# Mutating a minibinder against a Thiofilum diphosphokinase

The starting design is an 84-residue minibinder that lays two helices against 2-amino-4-hydroxy-6-hydroxymethyldihydropteridine diphosphokinase from Thiofilum. The structures and outcomes here are all computed, not measured.

Target sequence: MDENVERHLVYIGLGSNLGDSVTILRSALATLRSHSAIDTLRVSRLYRSKPIGPQNQPDYWNAVASFYTTLTPEVVLALLLAIEKQQGRERESSVRWGARTLDLDILLYEQCIMSTATLTIPHPYLTARAFVVYPLLDLDPKLVLPTGEALTNYLPSLQEQASTLEISAFTL

Starting binder: QRSERERRMEYLRSRLADYFEDIVELIERGFPEEDLRTIFELFKEDYMNAIKDLSPEDRKEGLELWKRFEEKFERLMEERRERQ

Predicted starting complex, target first:
């Protein structure tokens, strides 16, 4: 009898637009790598985008990571929420002036399509945001969505957004 | 310095308070006990990594803080089962 523990491929989005965003994103990734339930973490290039609207808003910094895990989608969500909170508290103790912003989202969990009170997979805005689609393609250029569509099918609709998106020189 | 040690212990207590609030919120959202226990073990791993490089005295205090948190968690699980 086999008692193999099934691992699930997960993609998450990482974003930050307040404080030292590169350090914040690096710290979140280090925390994820430290958990024994998270295996084979890969990270995309780091992207920088200009905000749409008021000119005084800070740039957004975005990346995507993938990993394998035995955790359920709900437990992955709980872990990501805890990391967001912890990042804010750690920086507050050493940073006098401000709250830090870190957003972690589940983008994909294997081929699951699900919607609950707490969780929607695939992420509702996945295909509508260049700062999600381009980093996903860094990790898998041939990514196929649970609907059966190639992710690259959405690139034509994202051309305008892509024009404001730059690959950062910083490595995560 | 005592101020540096005091900051470290305050940080650990704050971390445990955050875990507790997270667990209570997940209970309110209806998470099953199996998932809550998995999350508890993730928090344990995270906490043990946070204390692993502390001095022996600080690490011992950190472990005592964890043990009290574990007792609180087990009481929450028992209370929840009794409501079922």
């Amino acid at each position: 009898m086999d008692e193999n523990v099934e691992r699930h491929l997960v993609y998450i989005g990482l974003g930050s637009n307040l404080g030292d965003s590169v350090t914040i994103l690096r710290s979140a990734l280090a925390t994820l790598r430290s958990h024994s339930a998270i295996d084979t973490l890969r990270v995309s290039r780091l992207y920088r985008s200009k905000p749409i609207g008021p000119q005084n808003q800070p740039d957004y910094w975005n990346a995507v990571a993938s990993f394998y895990t035995t955790l359920t989608p709900e437990v992955v969500l709980a872990l990501l929420l805890a990391i967001e909170k912890q990042q804010g508290r750690e920086r507050e103790s050493s940073v006098r002036w401000g709250a830090r912003t870190l957003d972690l989202d589940i983008l994909l969990y294997e081929q699951c399509i699900m919607s609950t009170a707490t969780l929607t997979i695939p992420h509702p805005y996945l295909t509508a945001r260049a700062f999600v689609v381009y980093p996903l393609l860094d990790l898998d250029p041939k990514l196929v969505l649970p609907t059966g569509e190639a992710l690259t099918n959405y690139l034509p609709s994202l051309q305008e957004q892509a024009s404001t998106l730059e690959i950062s020189a910083f490595t995560l | 310095q005592r101020s540096e040690r005091e900051r470290r212990m305050e940080y650990l207590r704050s971390r445990l308070a955050d875990y507790f609030e997270d667990i209570v919120e997940l209970i309110e959202r209806g998470f099953p006990e199996e998932d809550l226990r998995t999350i508890f073990e993730l928090f344990k791993e995270d906490y043990m990594n946070a204390i692993k490089d502390l001095s022996p005295e600080d690490r011992k205090e950190g472990l005592e803080l964890w043990k009290r948190f574990e007792e609180k968690f087990e009481r929450l699980m028992e209370e929840r089962r009794e409501r079922q």

On binder helix 1, D18 and D22 form salt bridges with the target's R89 and K85, and L26 rests on its A78. On helix 2, I39, L42 and F43 cover target V75, A78, H35, L71 and A82, while E45 hydrogen-bonds to target S36. Each candidate is compared with the parent sequence, the best design up to that point.

## Candidate 1: F43->W and E45->D

F43->W with E45->D scores far below the parent, with no dependable binding pose. Tryptophan may crowd target A82, or the shorter aspartate may miss target S36; the effects cannot be separated.

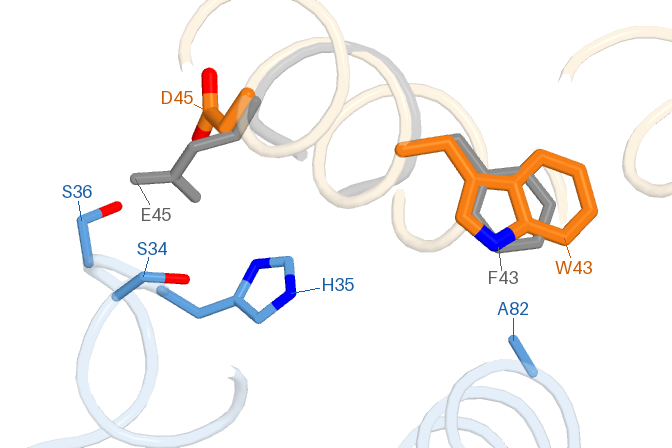
F43->W and E45->D overlaid on the parent's pose near target H35, S36 and A82, with old side chains gray, new ones orange and target residues blue. These views use one predicted model apiece and draw its polar contacts as dashes; the text counts only contacts that most of the models share.

## Candidate 2: R15->M

R15->M is predicted to be tolerated, ranking about level. Methionine only grazes target Q86, where arginine rested, but binder E21 and D46 gain polar contacts with target K85 and H35, perhaps compensating. The parent stays.

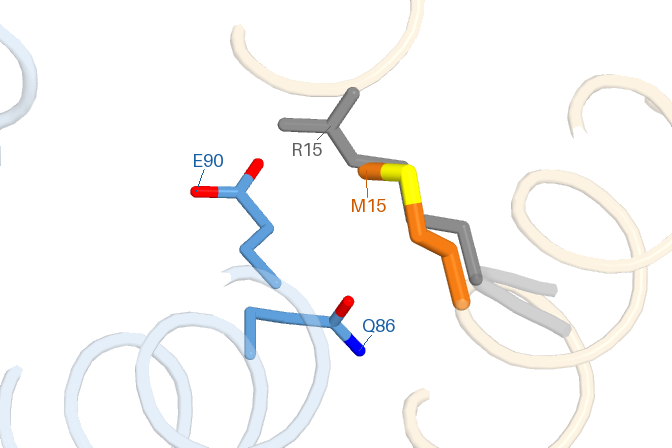
R15->M beside target Q86 and E90.

## Candidate 3: S14->G and D22->L

S14->G with D22->L ranks far better and becomes the parent sequence. Position 22 trades its salt bridge to target K85 for nonpolar contact with L81 and A82, a natural setting for leucine. Where serine brushed target R89, glycine's backbone hydrogen-bonds to it, and binder R15 and D18 gain hydrogen bonds to target Q86. Either mutation could drive the gain.

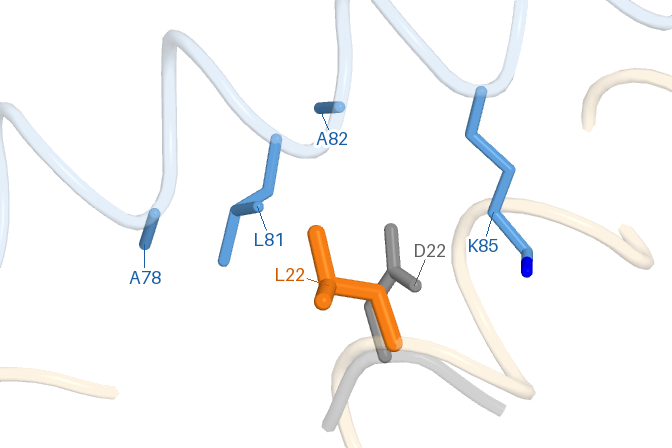
D22->L among target A78, L81, A82 and K85.

## Candidate 4: D18->Q and L42->I

D18->Q with L42->I is far inferior by the score, and its placement is uncertain. Glutamine lacks the charge for a salt bridge to target R89, and isoleucine's branching may fit target H35 and L71 less well than leucine.

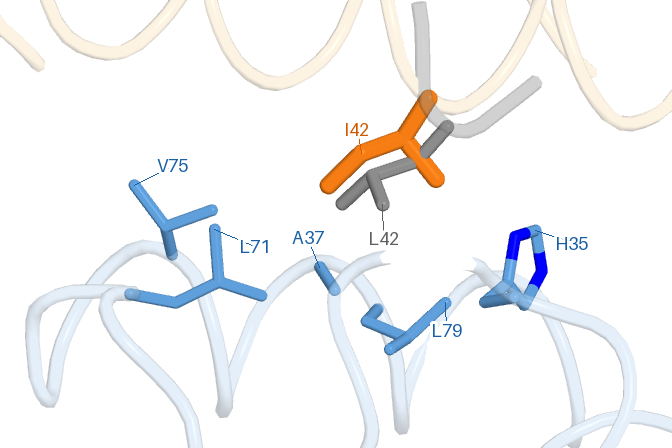
L42->I near target H35, L71 and L79.

## Candidate 5: L42->F

L42->F scores far below the parent. The ring keeps target H35 but exchanges L71 for L79, while binder R15 and D18 each lose a hydrogen bond to target Q86. In this pose, the extra bulk seems to disturb helix 1.

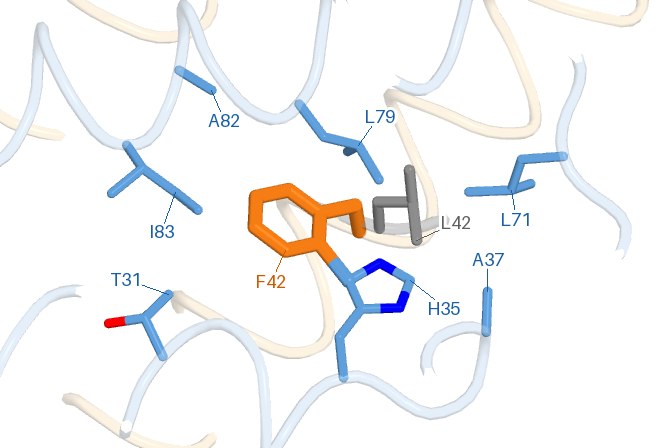
L42->F near target H35, L71 and L79.

## Candidate 6: A50->R

A50->R is predicted to be advantageous and is carried forward. Alanine has no consistent target contact, and the longer arginine just reaches target T31, while binder D18 fits less closely against target R89. These contacts hardly explain the gain.

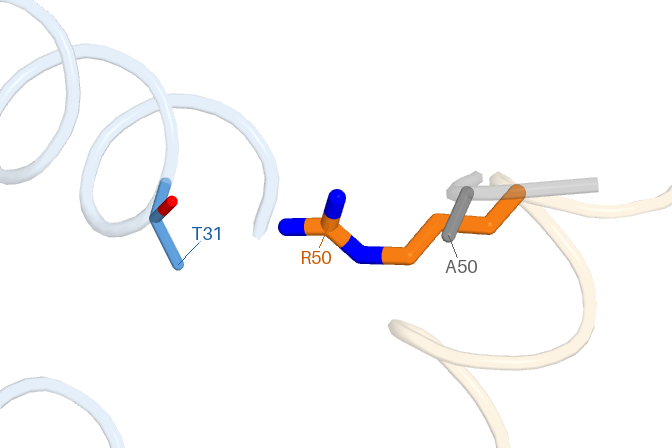
A50->R beside target T31.

## Candidate 7: R15->G and F31->R

R15->G with F31->R ranks worse. In the binder's loop, R31 keeps phenylalanine's contact with target E74 and adds a salt bridge, but G15 holds target Q86 only through its backbone. Losing either original side chain may outweigh the new charge pair.

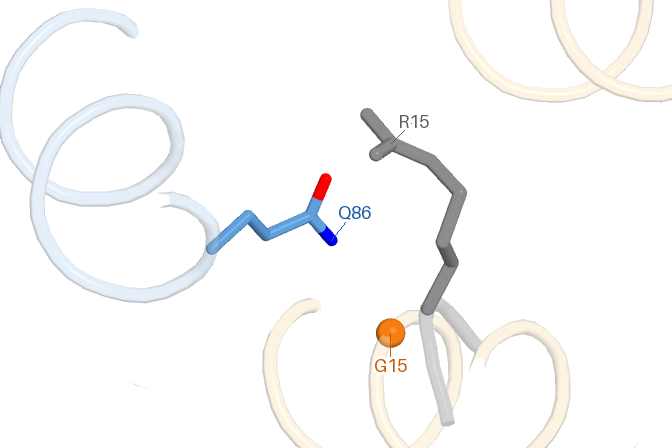
R15->G beside target Q86.

## Candidate 8: E45->R and D46->S

E45->R with D46->S is predicted to be very damaging, leaving no reliable pose. E45 hydrogen-bonds to target H35 and S36 in the parent, whereas D46 only skims target T31 and H35. That makes the charge reversal the likelier cause, though it is not isolated.

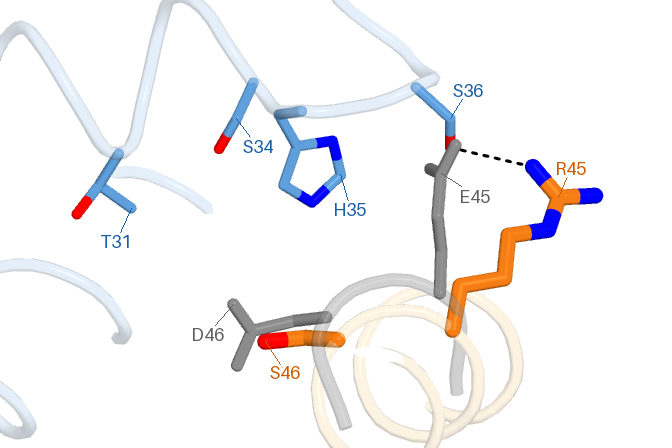
E45->R and D46->S near target T31, H35 and S36.

## Candidate 9: E25->V

E25->V scores below the parent. Neither side chain holds a steady target contact, and binder D18 even regains its fit against target R89, so the contacts offer no explanation. Valine's poor helix propensity is one possibility.

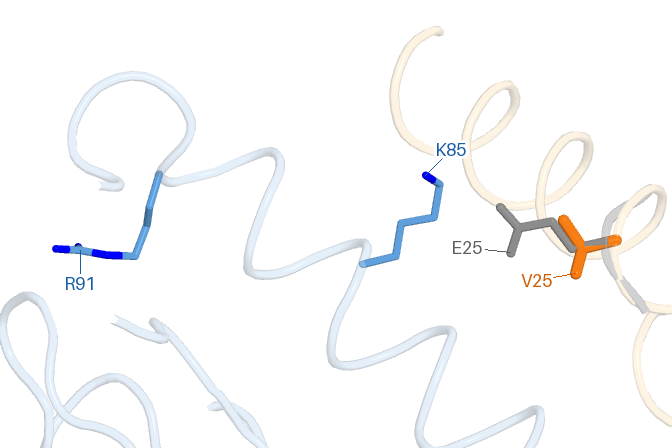
E25->V with target K85 and R91.

## Candidate 10: L22->Q and E45->D

L22->Q with E45->D ranks far worse, and the model cannot place it with confidence. Glutamine brings a polar amide to target L81 and A82, and aspartate shortens the reach toward target H35 and S36. Both could contribute.

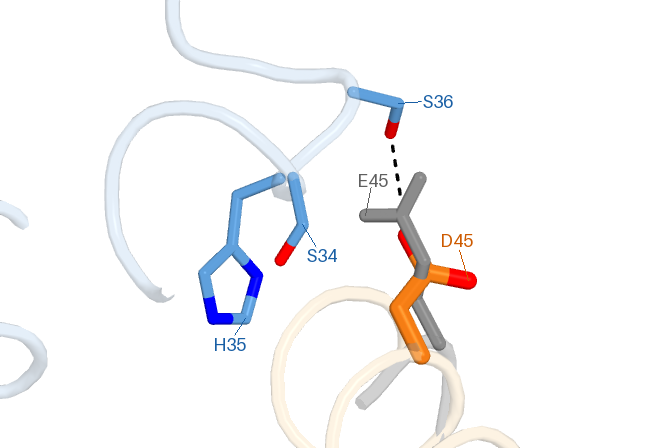
E45->D near target S34, H35 and S36.

## Candidate 11: E45->M

E45->M is predicted to weaken binding greatly. Methionine loses glutamate's hydrogen bonds to target H35 and S36 and merely brushes S36. This lone mutation suggests that the pose needs a carboxylate at glutamate's reach, which fits the aspartate and arginine results too.

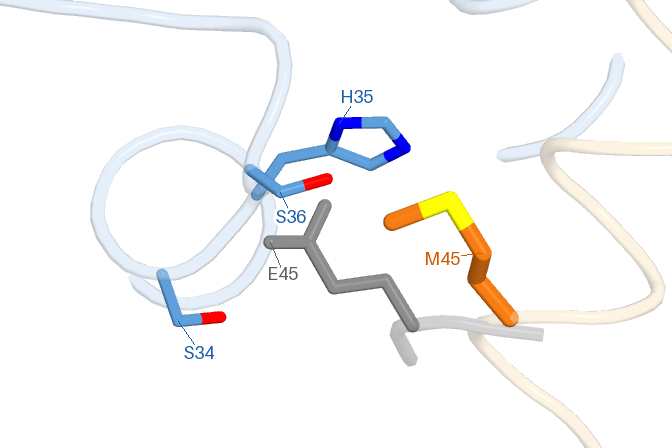
E45->M near target S34, H35 and S36.

## Candidate 12: I39->V

I39->V ranks about the same, so the parent stays. The smaller valine keeps target V75 and gives up A78, while binder T38 moves against V75, possibly offsetting the loss.

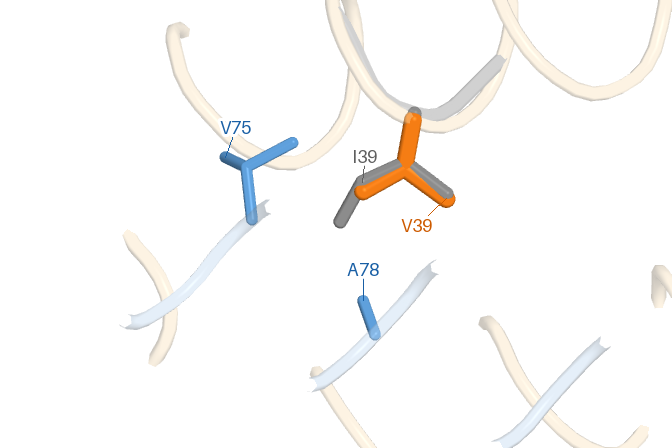
I39->V beside target V75 and A78.

## Candidate 13: L26->R and E45->K

L26->R with E45->K scores far below the parent and yields no trustworthy pose. Arginine brings charge to nonpolar target A78, and lysine cannot accept hydrogen bonds from target H35 and S36. Losing E45 might be enough by itself.

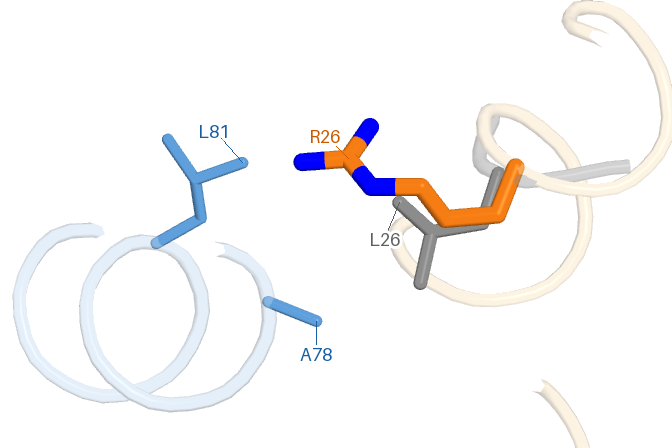
L26->R overlaid on the parent's pose near target A78 and L81.

## Candidate 14: R15->M and L42->N

R15->M with L42->N is far inferior by the score, with the binding mode unresolved. Asparagine replaces leucine's nonpolar contact with target H35 and L71 with a shorter, polar group. R15->M was tolerated earlier, but R15 now hydrogen-bonds to target Q86, so either mutation may matter.

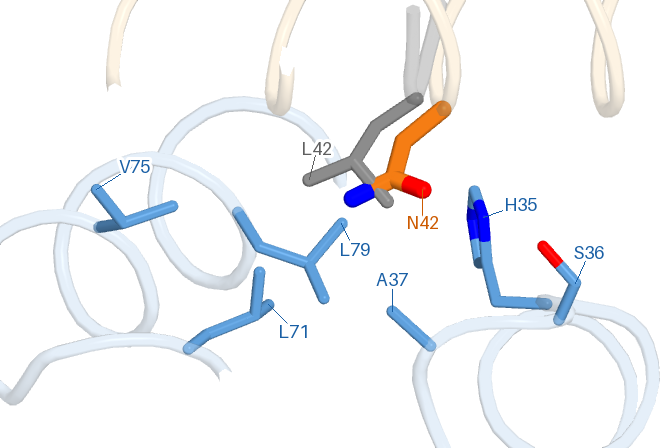
L42->N near target H35, L71 and L79.

## Candidate 15: D35->A and L42->F

D35->A with L42->F scores above the parent and replaces it. The pose shifts: F42 leaves leucine's site at target H35 and L71 to nestle among T31, L79, A82, I83 and Q86. Binder A35 meets nonpolar target V75 without aspartate's charge. Binder R15 now bonds to the backbone of target Q86, F31 gains target L77, and R29 leaves target T118.

L42->F alone fared badly, so context matters. The smaller residue at 35 may permit the shift, although A50->R has also arrived since then.

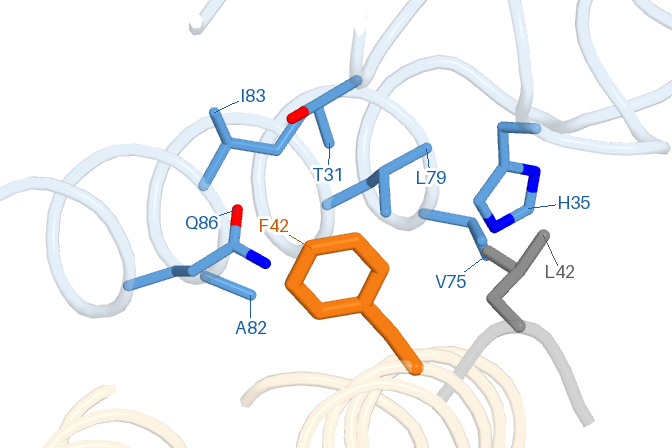
L42->F among target T31, L79, A82, I83 and Q86.

## Candidate 16: L22->M and L26->P

L22->M with L26->P ranks far worse. M22 leaves target L81 and A82 for K85 and R89, and P26 loses target A78. Binder E25 takes over E21's salt bridge to target K85. Proline probably distorts helix 1, though methionine may share the blame.

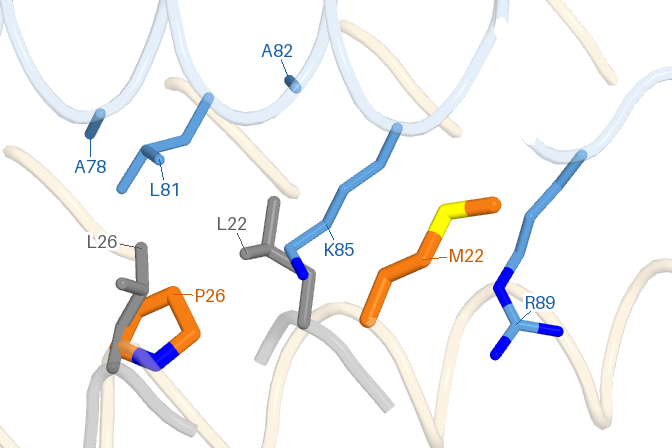
L22->M and L26->P near target A78, L81, A82, K85 and R89.

## Candidate 17: L26->F

L26->F is inferior by the score. The ring keeps leucine's contact with target A78 and adds L81, so lost contact is not the explanation. Leucine may simply fit this space better.

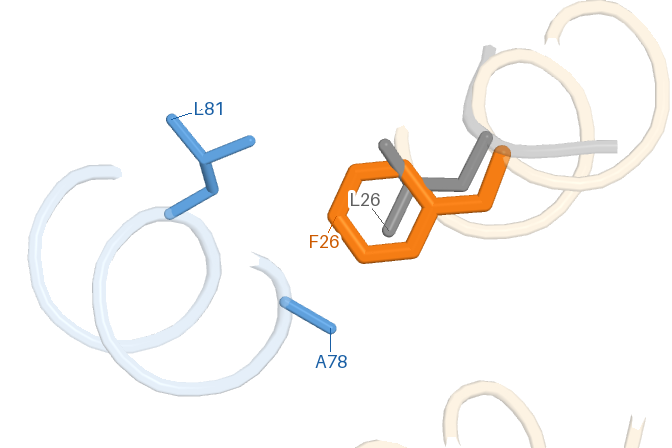
L26->F beside target A78 and L81.

## What this target wants from a binder

Candidate 15 is the best overall, combining S14->G, D22->L, A50->R, D35->A and L42->F. It ranks far better than the start, with a confidently predicted interface.

Final binder: QRSERERRMEYLRGRLADYFELIVELIERGFPEEALRTIFEFFKEDYMNRIKDLSPEDRKEGLELWKRFEEKFERLMEERRERQ

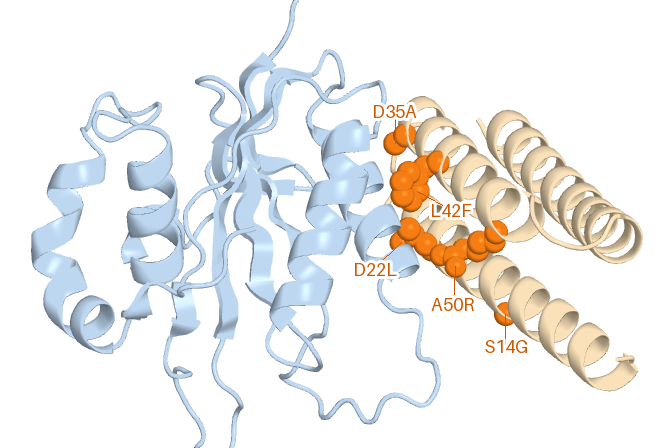
The final complex, with the target pale blue, the binder pale orange and side chains that differ from the start as orange spheres.

The predictions favor nonpolar coverage of the target helix running from E74 to Q86. Binder L22 and L26 cover L81, A82 and A78, with F31 over L77, A35 against V75, and I39 and F43 against A82. A ring at binder position 42 suits the patch around target L79 and I83, but is favored only in the shifted pose, alongside A35.

Around that core, the favored polar contacts are binder E21 pairing with target K85, and binder R15 and D46 hydrogen-bonding to target Q86. Glutamate at binder position 45 appears crucial while helix 2 sits against target H35 and S36, though it is not among the final pose's contacts.

The predictions argue against replacing that glutamate in the earlier pose, against valine at 25 and against phenylalanine at 26. Polar or charged replacements for the interface leucines, and proline within helix 1, also look unfavorable, although each was tried only alongside another mutation.